Interviewer: The target is a bacterial Zn-ribbon domain-containing OB-fold protein: MNNAHALAGDPYVAAFPENLPFWEAAARGRLLLPRCADCGQAHWHPRAHCPYCRSEAVRWEEASGRGTIHACTVIRRPDSHCVLAYVQVEEGPLMMTNIIDAAPEDLHIGMAVRCDFRATAEGRHAPVFRPA

The starting nanobody, numbered sequentially, is: QVQLQESGGGLVQAGGSLRLSCAASGTIDNVIFSGWYRQAPGKERELVAGIEFHDFTDYADSVKGRFTISRDNAKNTVYLQMNSLKPEDTAVYYCAVLAFDRGGGFRPYEYWGQGTQVTVSS

Computed backbone of the complex, before any changes:
Amino acid sequence: MNNAHALAGDPYVAAFPENLPFWEAAARGRLLLPRCADCGQAHWHPRAHCPYCRSEAVRWEEASGRGTIHACTVIRRPDSHCVLAYVQVEEGPLMMTNIIDAAPEDLHIGMAVRCDFRATAEGRHAPVFRPA
Amino acid sequence: QVQLQESGGGLVQAGGSLRLSCAASGTIDNVIFSGWYRQAPGKERELVAGIEFHDFTDYADSVKGRFTISRDNAKNTVYLQMNSLKPEDTAVYYCAVLAFDRGGGFRPYEYWGQGTQVTVSS
């Protein structure tokens, strides 16, 4: 199935078409971050304007996928759990995300993590992080 | 202090529908999760439906296909549409919002509503 066709049918992607390059790269396992060409800072959540200097010179840059847990919490269910986190990526920003493949008791602030992707039912590949 | 208020509960016949609403009295910054929990007499509170950042949703197996969570960020409101209700859905339903406090070292904070009773008769 054509990935561009699946993304076009996703209302979340359609609502923010400027972020299509992010989702296309994520489908190929590549994490993009927006970086301002004027002040040099990357940011998250992607915006057409830099949140620090308000420049429109924002470009997509491929990130390393490495980071550390800045904050996390666990939502428990009877037979499962979900880890919600902020991850500090090497490029600077804090990303709101999930941690997968780790027991809640093994998580700690500063723990090294690496980006991976989890497909949604709508065809987006959402960035998640796992122990490095 | 932001307050959560649930509405839309009540008595309904099996097979019927209800729509729960959860309105926040103001804006909560850095919300990572909004959800509906329920607690029946003598049971532990359980997550029924949740909506995360990027609008990922998740549902308890017992309600999949019957319940739908949604939100309207402009109104600071989260909804639970409950269809094909069964007597075992009888419980007090609670709205919860989870956020990180950026000023306090990104500690998670939980906001809870007072609960609304849903009773499904056969």

Designer: Every structure and binding effect discussed here is computed, not measured.

Interviewer: Do asparagine in place of the binder's His54 and tyrosine in place of its Phe106 gain affinity?

Designer: Yes, predicted affinity improves, making this the template, the design we build on. In CDR2, position 54 trades contact with target Tyr12 for a hydrogen bond to target Asn98. In CDR3, Tyr106 keeps the target's His70, Tyr86 and Leu94 and adds Ala71. Neither substitution can claim the credit alone.

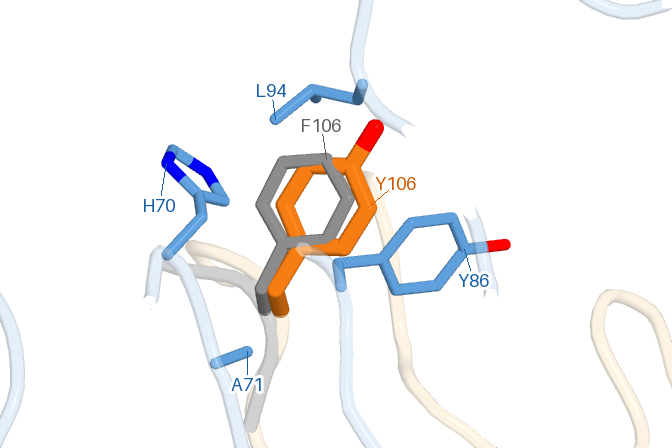
Tyrosine (new, orange) in place of Phe106 (old, gray), with target His70, Ala71, Tyr86 and Leu94 (blue). In every panel, a dashed line is a polar contact in that particular model; the text counts only contacts that most of the models share.

Interviewer: Is alanine in place of Phe33, with tyrosine in place of Phe53, a gain-of-binding variant?

Designer: No, it loses predicted binding, so the template stands. Tyr53 adds hydrogen bonds to the backbone of target Met96 and Thr97, but Ala33 in CDR1 hardly reaches target Ile75 and Leu84. The lost packing may outweigh the new bonds.

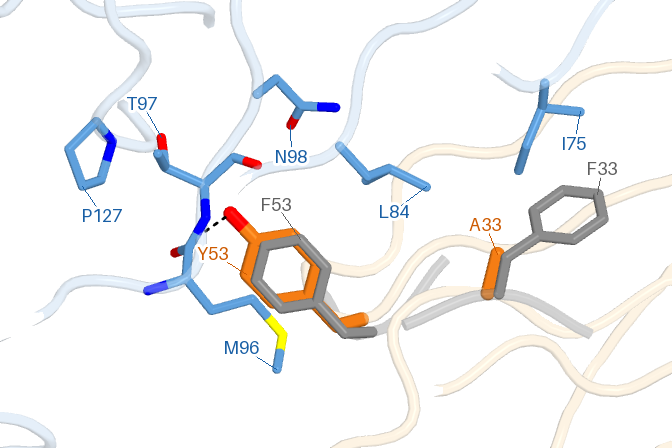
Alanine in place of Phe33 and tyrosine in place of Phe53, with target Ile75, Leu84, Met96 and Thr97.

Interviewer: Sort tyrosine in place of Phe33, with phenylalanine in place of Tyr106: stronger, weaker or no change?

Designer: A stronger predicted binder, and both carry forward. Tyr33 keeps a ring against target Ile75 and Leu84 while hydrogen bonding to target Arg77. The restored Phe106 touches the same partners as tyrosine, and binder Asp55 gains a salt bridge with target Arg124.

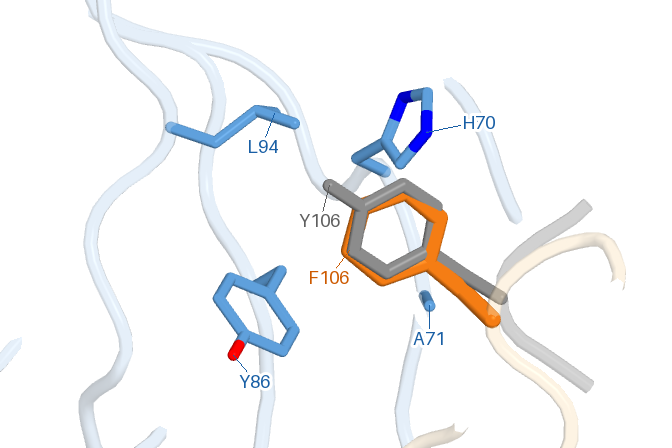
Phenylalanine in place of Tyr106, with target His70, Ala71, Tyr86 and Leu94.

Interviewer: Briefly: glutamine in place of Phe53, and binding?

Designer: It greatly impairs predicted binding and is dropped. The ring lies against target Leu84, Met96 and Thr97, whereas glutamine keeps only Met96. A flexible amide probably suits this largely nonpolar patch poorly.

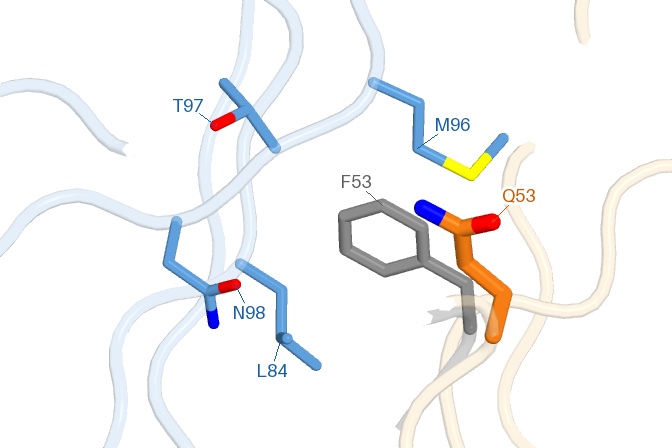
Glutamine in place of Phe53, with target Leu84, Met96 and Thr97.

Interviewer: Would tyrosine in place of Asp55 bind better or worse than the template?

Designer: Neither; the prediction is about the same, so Asp55 stays. This CDR2 position swaps its salt bridge with target Arg124 for packing against target Tyr12, while binder Phe56 loses target Ala119. The changes may cancel.

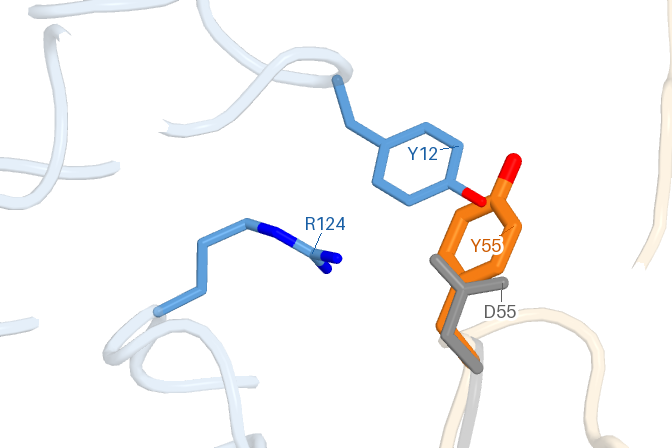
Tyrosine in place of Asp55, with target Tyr12 and Arg124.

Interviewer: Frankly, is glutamate in place of Tyr33 bad news?

Designer: Yes, predicted binding suffers badly, and Tyr33 stays. Glutamate cannot be placed reliably, so its contacts are unknown. Putting a charge where a ring meets the target's hydrophobic Ile75 and Leu84 is plausibly costly, even with target Arg77 nearby.

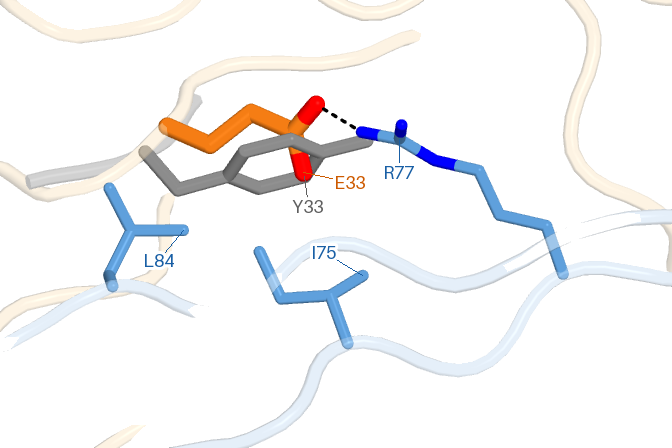
Glutamate in place of Tyr33, with target Ile75, Arg77 and Leu84.

Interviewer: Is leucine in place of Asn30 a gain-of-affinity substitution?

Designer: No, it sharply reduces predicted affinity and is discarded. Asn30 in CDR1 hydrogen bonds to target Tyr86, which leucine's side chain cannot do. That may contribute, but the variant's modelled arrangement is too uncertain to say.

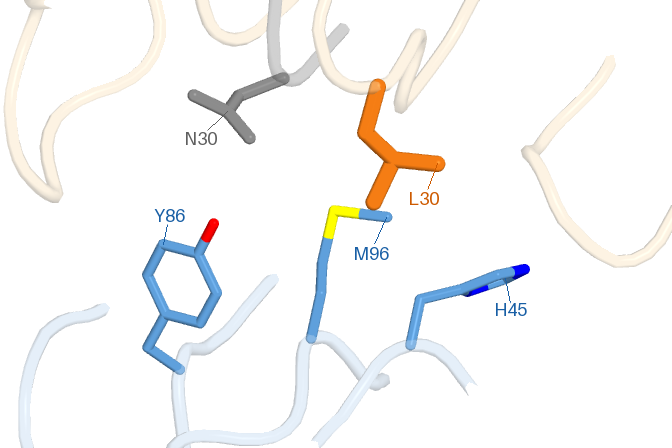
Leucine in place of Asn30, with target His45, Tyr86 and Met96.

Interviewer: Should lysine in place of Phe100 be considered a gain-of-binding variant?

Designer: No, it loses computed binding, so Phe100 remains. That CDR3 ring spans target Ala71, Cys72, Thr73, Leu84, Ala85 and Tyr86; lysine reaches just Tyr86 and Met96. Binder Asn30 also loses its hydrogen bond, and binder Glu52 its salt bridge to target Arg118. The site seems to prefer a broad, uncharged ring.

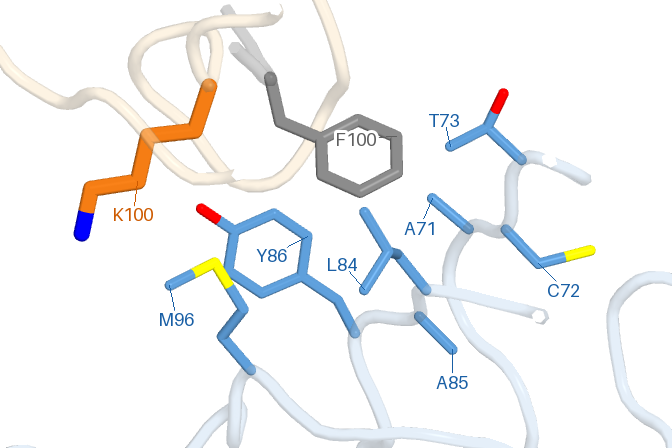
Lysine in place of Phe100, with target Ala71, Cys72, Tyr86 and Met96.

Interviewer: Which bin for glycine in place of Asp55: stronger, weaker or no change?

Designer: Stronger, by prediction, and it becomes the template. The salt bridge to target Arg124 goes, but the binder's backbone now hydrogen bonds from Gly55 to target Tyr12 and from Asn54 to target Arg124. Glycine's flexibility may let the loop settle into a better shape.

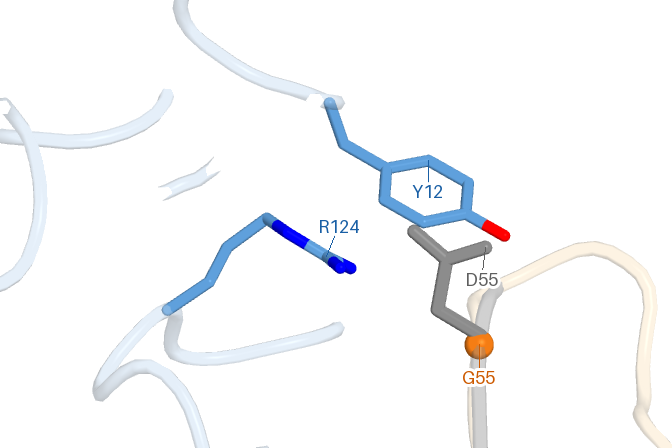
Glycine in place of Asp55, with target Tyr12 and Arg124.

Interviewer: In short, what does tyrosine in place of Phe106 do by itself?

Designer: Essentially nothing to predicted binding, so Phe106 stays. Either ring rests against target His70, Ala71, Tyr86 and Leu94. This suggests that Asn54 and Tyr33 account for the gains in their paired steps, although the template differs now.

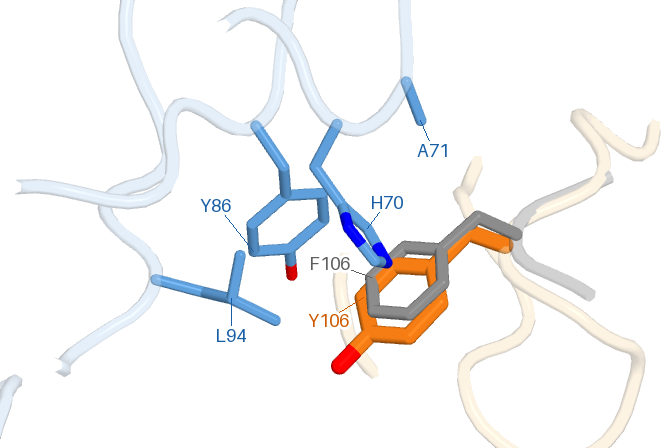
Tyrosine in place of Phe106, with target His70, Ala71, Tyr86 and Leu94.

Interviewer: Would tryptophan in place of Tyr33, with serine in place of Phe100, bind better or worse?

Designer: Far worse in the prediction, so neither is kept. Trp33 retains target Ile75 and Leu84. Ser100 hydrogen bonds to target Tyr86 but gives up the ring's extensive packing, and binder Phe106 loses target His70 and Leu94. I suspect the serine, though this step cannot separate the two.

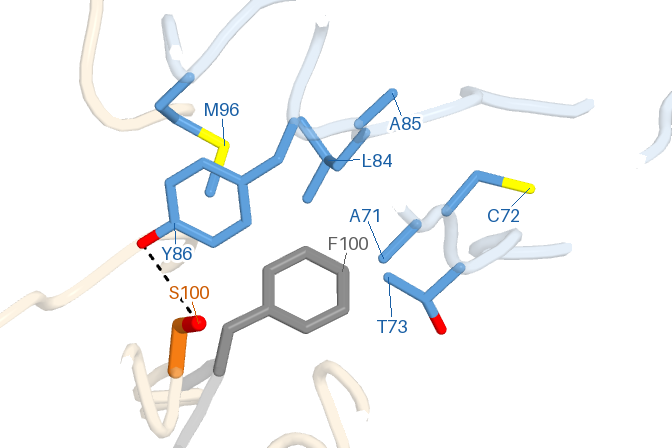
Serine in place of Phe100, with target Ala71, Cys72, Leu84 and Tyr86.

Interviewer: Honestly, is tryptophan in place of Asn54, with alanine in place of Pro108, bad news?

Designer: Yes, modelled binding suffers, and the template holds. Trp54 reaches target Tyr12, Trp23, Trp44, Ala126 and Pro127, but the hydrogen bond to target Asn98 disappears, and binder Phe53 loses target Leu84 and Thr97. The bulky ring may displace its neighbor. Ala108 still touches target Thr73, though losing proline's rigidity in CDR3 could also matter.

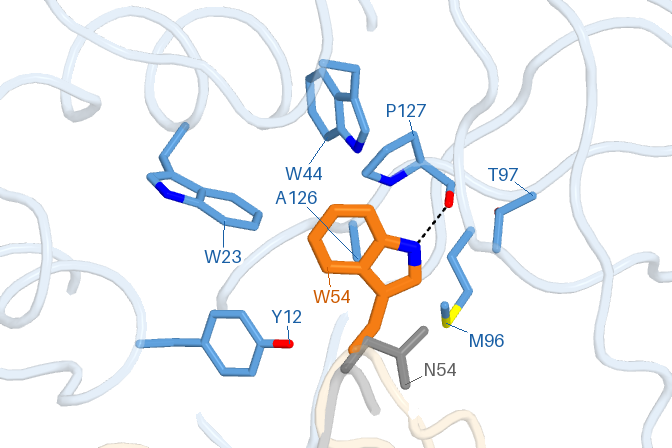
Tryptophan in place of Asn54, with target Tyr12, Trp23, Trp44 and Pro127.

Interviewer: Is alanine in place of Ile32 a gain-of-affinity substitution?

Designer: Yes, predicted affinity improves, and Ala32 joins the template. The smaller CDR1 side chain still meets target Leu84 and Met96, and binder Leu98 gains contact with target Thr73. Less bulk may let the surfaces fit more comfortably.

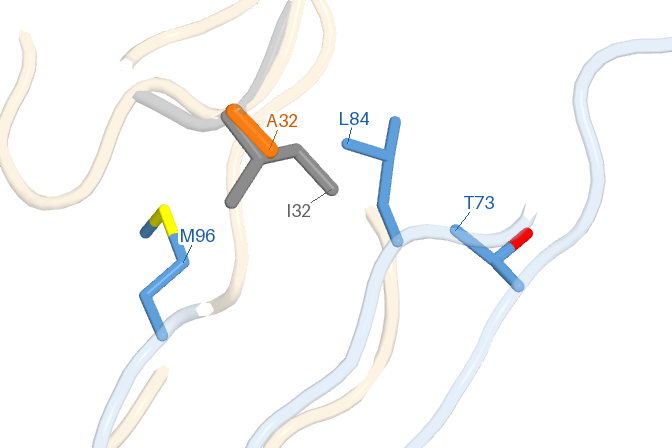
Alanine in place of Ile32, with target Thr73, Leu84 and Met96.

Interviewer: Does glutamate in place of Arg102, with tyrosine in place of Phe106, count as a gain of binding?

Designer: No, the predicted effect is neutral, and neither carries forward. Arg102 in CDR3 only grazes target Tyr86 and Leu94, and glutamate finds no lasting partner, which may be why reversing the charge is tolerated. Tyr106 keeps the ring's partners except target Ala71.

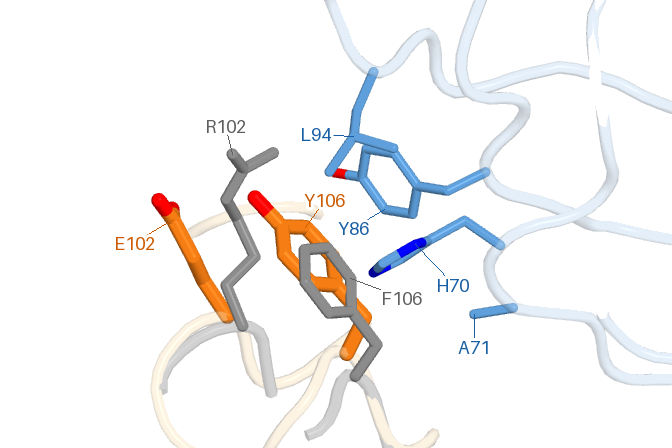
Glutamate in place of Arg102 and tyrosine in place of Phe106, with target His70, Tyr86 and Leu94.

Interviewer: Sort glycine in place of Phe53: stronger, weaker or no change?

Designer: A much weaker predicted binder, so Phe53 stays. Glycine gives up target Leu84, Met96 and Thr97, and the backbone hydrogen bonds from binder Asn54 and Gly55 vanish. The ring probably both covers that patch and steadies CDR2.

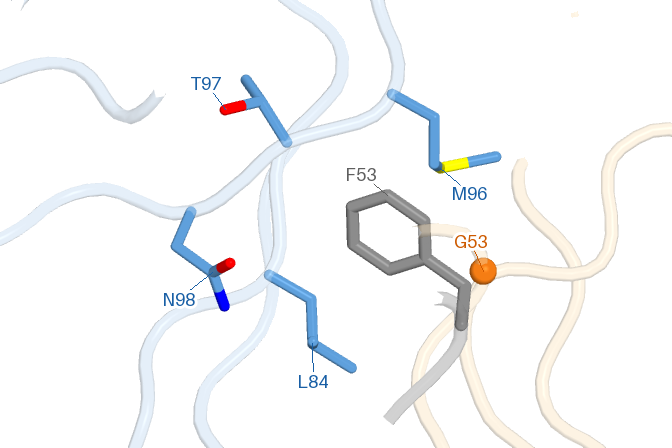
Glycine in place of Phe53, with target Leu84, Met96 and Thr97.

Interviewer: Which design is best overall?

Designer: The one with alanine in place of Ile32, tyrosine in place of Phe33, asparagine in place of His54 and glycine in place of Asp55. It is predicted to bind far better than the start, with a confidently modelled interface.

Its sequence is: QVQLQESGGGLVQAGGSLRLSCAASGTIDNVAYSGWYRQAPGKERELVAGIEFNGFTDYADSVKGRFTISRDNAKNTVYLQMNSLKPEDTAVYYCAVLAFDRGGGFRPYEYWGQGTQVTVSS

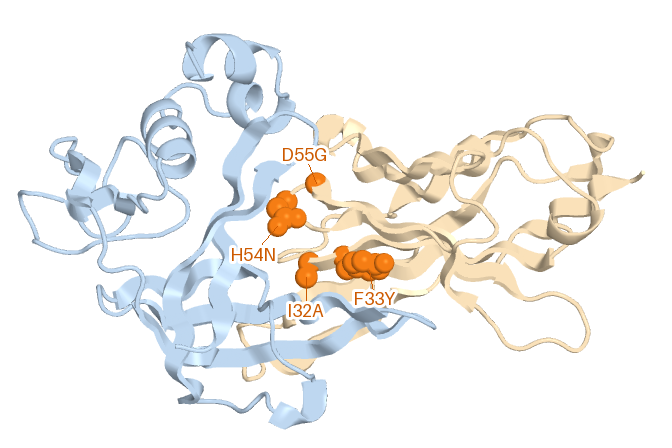
The final complex, with the target pale blue, the binder pale orange and side chains that differ from the start as orange spheres.

Interviewer: What does this target want from a binder?

Designer: The predictions favor aromatic rings across the target's strands: binder Phe53 on target Leu84, Met96 and Thr97, and binder Phe100 on target Ala71 through Thr73, Leu84 and Tyr86. Binder Tyr33 covers target Ile75 and Leu84, though its hydrogen bond to target Arg77 does not persist. At binder position 106, phenylalanine and tyrosine serve about equally.

Around those rings, they favor small residues, Ala32 and Gly55, and hydrogen bonds from binder Asn30 to target Tyr86 and binder Asn54 to target Asn98. They argue against small, charged or nonaromatic polar replacements at binder positions 33, 53 and 100, against leucine at 30, and possibly against bulk at 54, even when it adds contacts.